# An antibody Fv against a Flavobacteriales ArsC family protein

The starting design was an antibody Fv modelled against an ArsC family protein from Flavobacteriales, possibly a single domain of it.

Target: MITILHNNRCGKSRAALQFLESKGLQFEVRNYLENPLSEVEIEDLLSKLDTSIHNIIRKNEDLWKENFSETTYSDSGLVSILANYPKLLQRPIVIKDNKAIIAREIEKLEKFL

Starting design: VH: QVQLVQSGAEVKKPGSSVKVSCKASGGTFKSLEISWVRQAPGQGLEWMGWILPIINTPNYAQKFQGRVIITADESSNTAYMELNSLKSEDTAVYYCAKLSKKKVEDGGGGSYKLEQIWGQGTMVTVSS VL: DIVLTQTPLSLPVSLGDQASISCRSSQSLLHSDGNNRLHWYLQKPGQSPKLLIYKASNRASGVPDRFSGSGSGTDFTLKISRVEAEDLGVYFCSQEHTKFGYTFGAGTKLELK

Predicted structure:
Amino acid sequence: MITILHNNRCGKSRAALQFLESKGLQFEVRNYLENPLSEVEIEDLLSKLDTSIHNIIRKNEDLWKENFSETTYSDSGLVSILANYPKLLQRPIVIKDNKAIIAREIEKLEKFL
Amino acid sequence: QVQLVQSGAEVKKPGSSVKVSCKASGGTFKSLEISWVRQAPGQGLEWMGWILPIINTPNYAQKFQGRVIITADESSNTAYMELNSLKSEDTAVYYCAKLSKKKVEDGGGGSYKLEQIWGQGTMVTVSS
Amino acid sequence: DIVLTQTPLSLPVSLGDQASISCRSSQSLLHSDGNNRLHWYLQKPGQSPKLLIYKASNRASGVPDRFSGSGSGTDFTLKISRVEAEDLGVYFCSQEHTKFGYTFGAGTKLELK
Repeated sequence: MITILHNNRCGKSRAALQFLESKGLQFEVRNYLENPLSEVEIEDLLSKLDTSIHNIIRKNEDLWKENFSETTYSDSGLVSILANYPKLLQRPIVIKDNKAIIAREIEKLEKFL
Repeated sequence: QVQLVQSGAEVKKPGSSVKVSCKASGGTFKSLEISWVRQAPGQGLEWMGWILPIINTPNYAQKFQGRVIITADESSNTAYMELNSLKSEDTAVYYCAKLSKKKVEDGGGGSYKLEQIWGQGTMVTVSS
Repeated sequence: DIVLTQTPLSLPVSLGDQASISCRSSQSLLHSDGNNRLHWYLQKPGQSPKLLIYKASNRASGVPDRFSGSGSGTDFTLKISRVEAEDLGVYFCSQEHTKFGYTFGAGTKLELK
């Protein structure tokens, strides 16, 4: 099962989606801005990415700078922030079985699949 | 610099509830991650849960789930912890605290500002 | 839940002694970023706990260099090279985890013989 966490307003997200389509793969699309990931889903995603939550938060967003940049948070605090502010999620993310990748480069996505 | 000032000591009967306040000053309250920790006399520390006011959805330690209510009021810059169905073993000092850590690097370059901030504590005594 | 076991529970010393306090975790505290999420606090009578060591080995601001932390994974040690009167009190180890929250050891009372 392949799932793409997708934002159609993001060029890199569209490119990853088109790549999956061009390969004829079966996959599901999660429009994570409309259907946000829960805290449990974010924790599961982090284990599949094998990465720090800091690597999947878009800290250049005005939302982050205005509300969260003045102080630090526990990892559970960051998970809660990301669940409640899905705009802060780095995209696209492609999930395959028990692994995931931040799929912003098609070459890396191809090797991942 | 953020400061946390708690409400005064309370004496309660078993079966009743207590609500401890924690007023924050010197920072941006809505973005402040506030934890609640208690310490029974002669015993260690127990983390009870936390809240981030801008999200305003608390997270509870499993031990206290169902008995504790943690809230935040942005208009007064005050967090609250309410513990229900009190028993004698709930006798403790209750602290609010910002436990997340940041060290300020070398006047802005080489060291982090390491600020855990603890309220002064609120003694809650549960006696019949 | 993560259980932290401190030994000893009471540590009588003379001023100038070395002191060593152990903290053992029921699960590894090593995070994917390479840091151990294990911290040490000192609490003096009538005071709130104060952070001494964070992430196993880093001294908090203003903590004298006679304090050192070591260890990784499940086994951690706090050492005081030369105990001074201001060092007396109860020492706690603690951990932080996205799933399990914060937990604390039962404490080690450092007291005069």

Nothing was measured in a laboratory: all structures and binding effects are model predictions. H: and L: mark heavy- and light-chain residues, numbered sequentially along each chain; unprefixed residues are the target's.

The Fv sat across the target's E70–S74 loop and the helices flanking it. CDR-H1 and CDR-H3 made hydrogen bonds to the loop, while CDR-H2 lay against N67, F68, Y73 and the helix running from D75 to N84. The light chain met the start of that helix, where L:R37 formed a salt bridge with D75.

## H:I54->Y

H:I54, in CDR-H2, rested against N67 and F68. With tyrosine there, predicted binding was greatly reduced, and the starting design remained the best so far. The variant had no reliable pose; the ring may have been too large for the space.

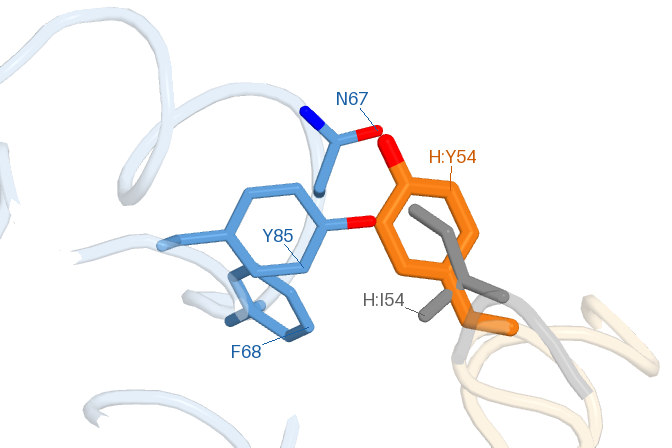
H:I54->Y near N67, F68 and Y85, with the old side chain gray, the new one orange and target residues blue. These views use one predicted model apiece and draw its polar contacts as dashes; the text counts only contacts that most of the models share.

## H:E33->T

H:E33, in CDR-H1, lay against Y73 and hydrogen-bonded to the side chain and backbone of S74. Threonine lowered predicted affinity sharply and was discarded. The complex could not be placed with confidence, plausibly because threonine was too short to reach S74.

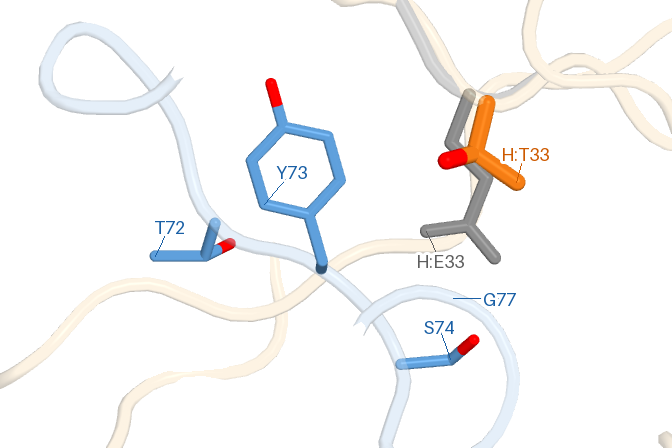
H:E33->T laid onto the earlier pose, with T72, Y73, S74 and G77.

## H:K30->N

H:K30, in CDR-H1, only grazed N67. Predicted binding was essentially unchanged with asparagine, so lysine stayed. H:N30 made no persistent target contact, suggesting that the lysine had contributed little.

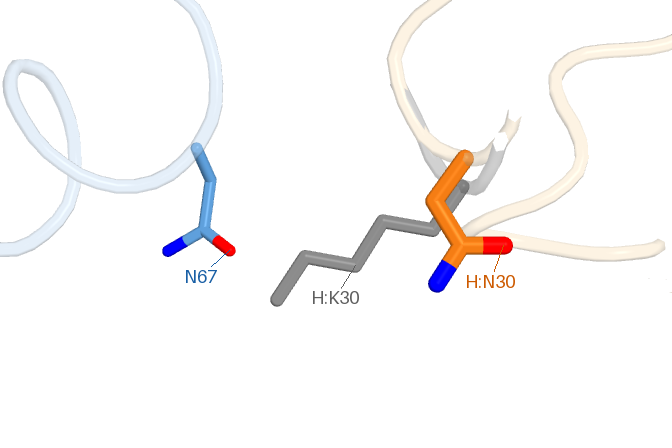
H:K30->N beside N67.

## H:K101->E

H:K101, in CDR-H3, hydrogen-bonded to T72 through its own backbone. Reversing the charge left predicted affinity about the same, and the change was not adopted. The backbone bond survived, which probably explains the tolerance, although the glutamate sat near the similarly charged D75.

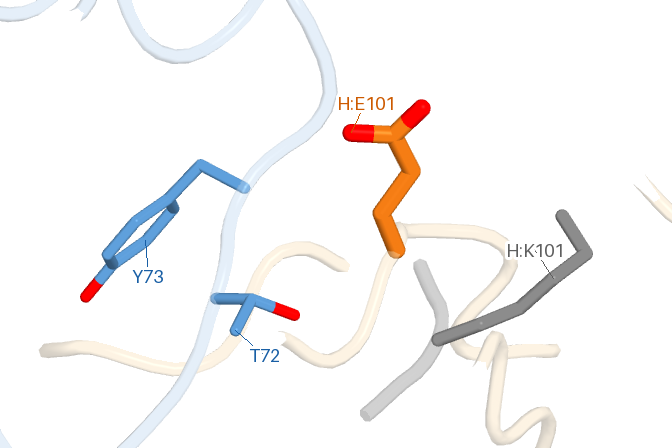
H:K101->E with T72 and Y73.

## H:E33->D

Aspartate shortened the acidic side chain that touched Y73 and bonded to S74. This variant was predicted to bind far more weakly than the starting design. H:D33 still met Y73 but bonded to T71 instead of S74; the pose shifted, and H:T28 lost its hydrogen bond to E70. Charge alone apparently could not substitute for glutamate's reach.

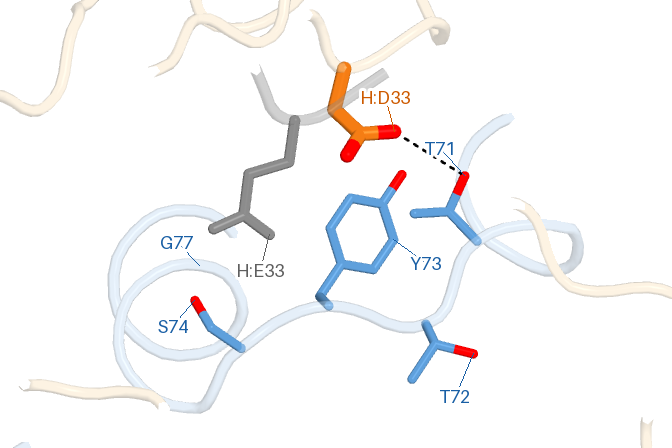
H:E33->D among T71, T72, Y73, S74 and G77.

## H:E33->V

Valine put a small, branched hydrocarbon in place of the glutamate at Y73 and S74. Predicted binding fell steeply, and glutamate was retained. No dependable pose emerged, consistent with a side chain unable to hydrogen-bond to S74.

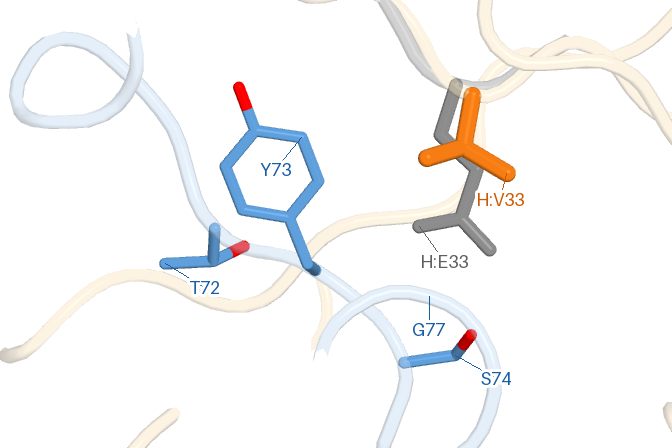
H:E33->V superimposed on the earlier pose, with T72, Y73, S74 and G77.

## H:I55->K

H:I55, in CDR-H2, lay along the helix at S80, I81 and N84. Predicted affinity was much lower with lysine, which was dropped. The variant's placement was uncertain; a flexible, charged side chain probably made a poor partner for the nonpolar I81.

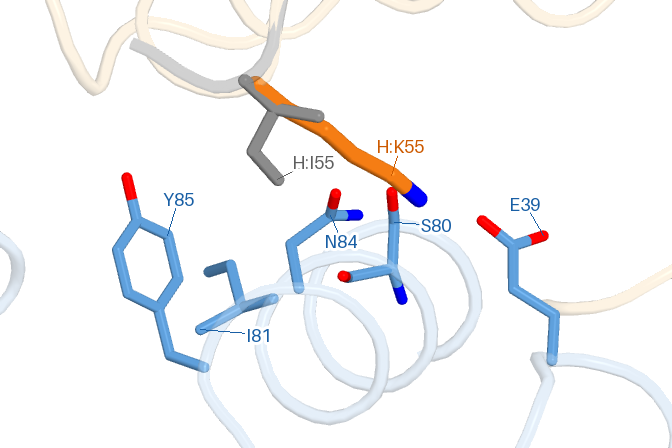
H:I55->K laid onto the earlier pose, with E39, S80, I81, N84 and Y85.

## H:S31->K

H:S31, in CDR-H1, made a hydrogen bond from its backbone to Y73. The lysine variant was predicted to bind more weakly and was set aside. It kept that bond, added one to the backbone of E66 and leaned on N67, so the contacts did not explain the loss.

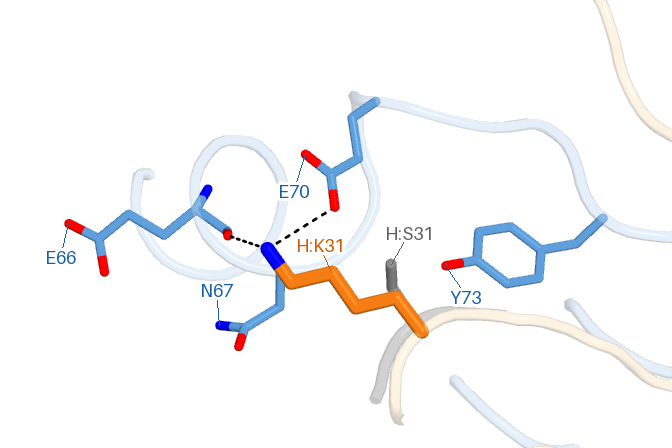
H:S31->K with E66, N67, E70 and Y73.

## L:T98->D

L:T98, in CDR-L3, touched D75 and S76. Aspartate reduced predicted binding, leaving the starting design ahead. L:D98 sat against D75 and no longer touched S76. Repulsion between the acids likely outweighed a new salt bridge from H:K101 to D75.

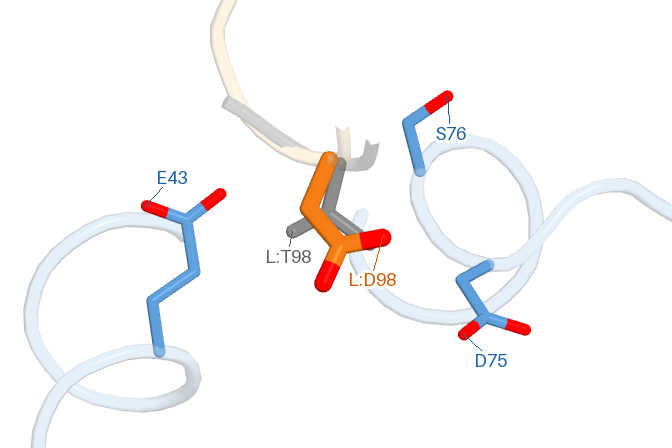
L:T98->D near E43, D75 and S76.

## H:L52->A

H:L52, in CDR-H2, was nestled against Y73 and I81. Trimming it to alanine brought a large drop in predicted affinity, so leucine stayed. The model found no convincing pose, perhaps because a methyl group left a gap in this hydrophobic patch.

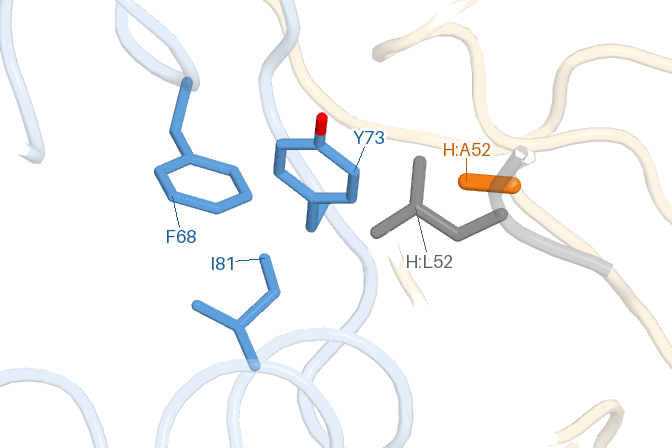
H:L52->A with F68, Y73 and I81.

## H:S100->R

H:S100, in CDR-H3, bonded to the backbone of T72 and sat against Y73. With arginine, predicted binding was heavily reduced, and the change was rejected. H:R100 lost the hydrogen bond and merely brushed T71, T72 and Y73, suggesting that it was too long to tuck against the loop.

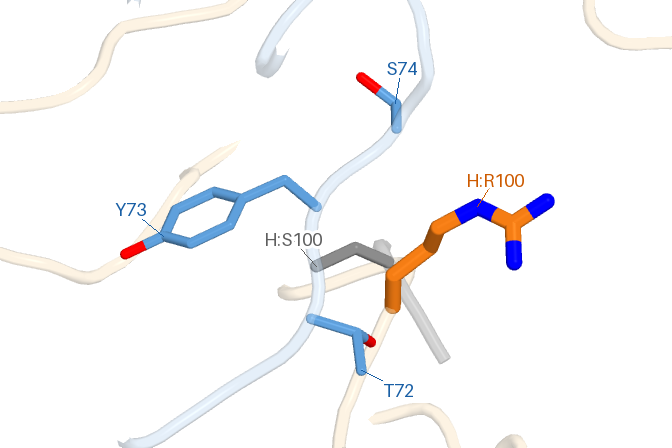
H:S100->R beside T72, Y73 and S74.

## H:I55->A

Alanine removed most of the side chain covering S80, I81 and N84. The variant was predicted to bind much more weakly and was not kept. As with lysine, its pose was unreliable; both results pointed to a need for nonpolar bulk against this helix.

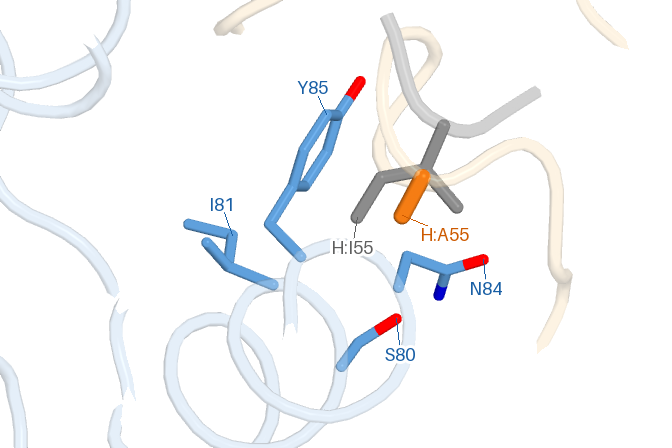
H:I55->A with S80, I81, N84 and Y85.

## H:E33->Y

Tyrosine brought an aromatic ring to the position where glutamate met Y73 and S74. Predicted affinity was far lower, and the starting design again stood. There was no trustworthy pose. With shorter and bulkier replacements all faring poorly, the site seemed to require glutamate's combination of length and carboxylate.

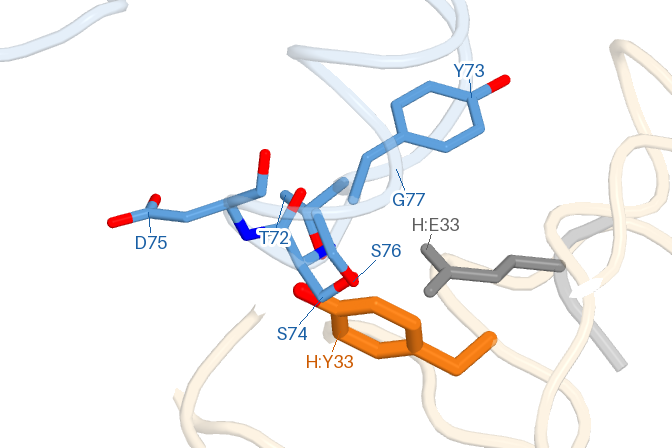
H:E33->Y overlaid on the earlier pose, with target residues T72 through G77.

## H:K98->R

H:K98, in CDR-H3, touched and hydrogen-bonded to T71. Arginine lowered predicted affinity and was not carried forward. It bonded to the backbone of T72 instead, while H:S100 lost its bond to that backbone and H:S31 its bond to Y73. New packing on E70, Y73 and S74 apparently did not make up for the rearrangement.

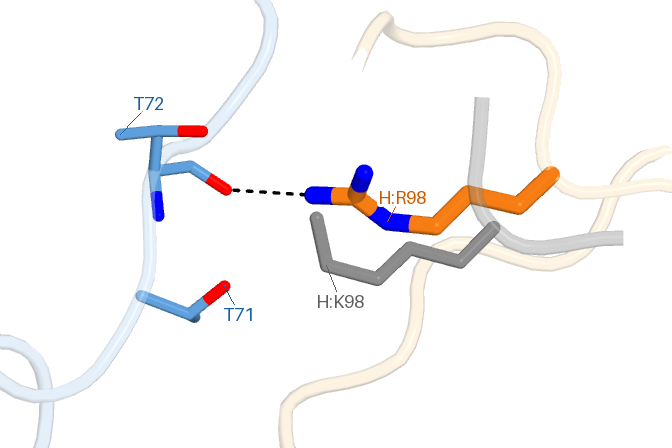
H:K98->R with T71 and T72.

## L:T98->I

Isoleucine replaced the threonine at D75 and S76 with a larger, nonpolar side chain. Predicted binding improved, making this the best design so far. L:I98 still touched D75 and traded S76 for V79. It probably gained hydrophobic contact without the repulsion that aspartate had introduced.

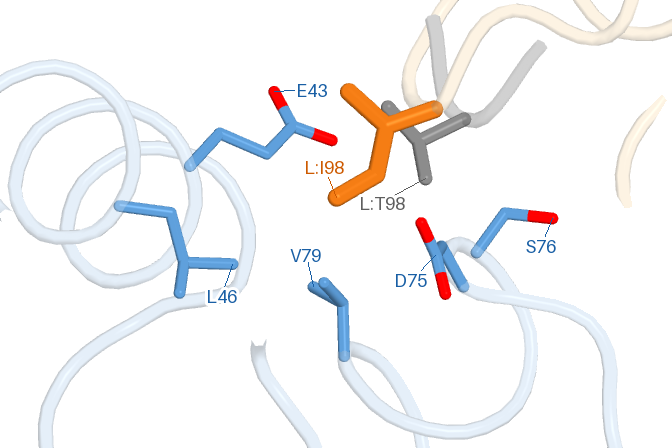
L:T98->I among E43, L46, D75, S76 and V79.

## H:L52->I

In the design carrying L:I98, the leucine against Y73 and I81 became its isomer, isoleucine. Predicted affinity was higher, and this became the best design so far. H:I52 kept both partners and added G77; elsewhere, H:W50 gained a hydrogen bond to S76 and L:K99 came against E43. Branching nearer the backbone may have seated CDR-H2 more snugly while preserving the bulk alanine lacked.

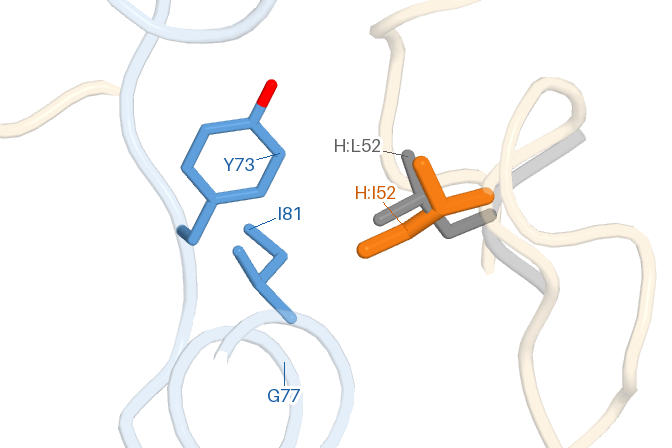
H:L52->I with Y73, G77 and I81.

## L:K99->R

L:K99, in CDR-L3, touched E43 in the design with both isoleucines. Arginine left predicted binding roughly unchanged, so lysine was retained. L:R99 added a salt bridge to E43, and L:I98 also reached that residue. The bridge may have been worth little because water competes for exposed charges.

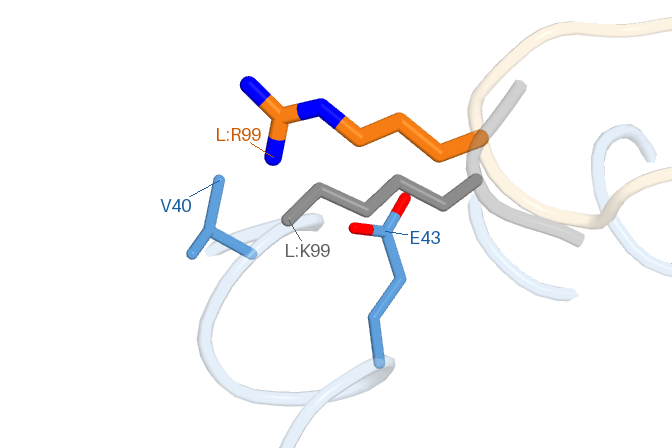
L:K99->R near V40 and E43.

## The final design

The best design overall carried H:L52->I + L:T98->I. It was predicted to bind more tightly than the start, with a confidently modelled interface.

Final design: VH: QVQLVQSGAEVKKPGSSVKVSCKASGGTFKSLEISWVRQAPGQGLEWMGWIIPIINTPNYAQKFQGRVIITADESSNTAYMELNSLKSEDTAVYYCAKLSKKKVEDGGGGSYKLEQIWGQGTMVTVSS VL: DIVLTQTPLSLPVSLGDQASISCRSSQSLLHSDGNNRLHWYLQKPGQSPKLLIYKASNRASGVPDRFSGSGSGTDFTLKISRVEAEDLGVYFCSQEHIKFGYTFGAGTKLELK

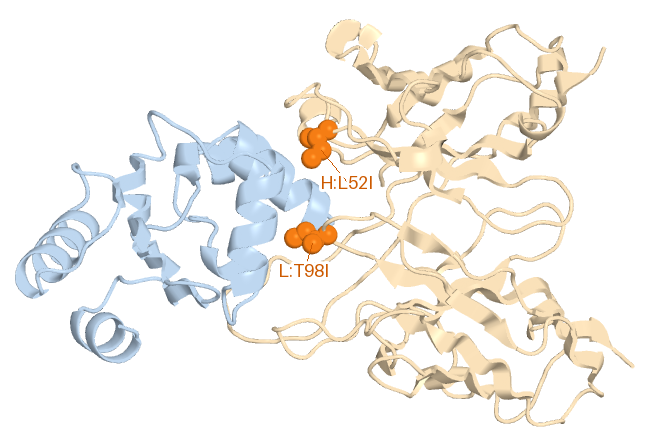
The final complex, with the target pale blue, the binder pale orange and the side chains that differ from the start as orange spheres.

## What the target wants from a binder

The predictions favored medium-sized aliphatic side chains against the helices. Isoleucine suited H:52 at Y73, G77 and I81; H:54 at N67 and F68; H:55 at S80, I81 and N84; and L:98 at D75 and V79. They disfavored alanine at H:52 or H:55, lysine at H:55, tyrosine at H:54 and an acid at L:98. H:W50 on the helix and the L:R37 salt bridge to D75 persisted, but neither was tested.

At the E70–S74 loop, the predictions favored precisely sized polar residues, above all glutamate at H:33 to reach S74. Serine was preferred to long basic residues at H:31 and H:100, and lysine to arginine at H:98. H:30, H:101 and L:99 tolerated the changes tried. Overall, predicted binding benefited from closer nonpolar fit, whereas added polar contacts were no guarantee of a gain.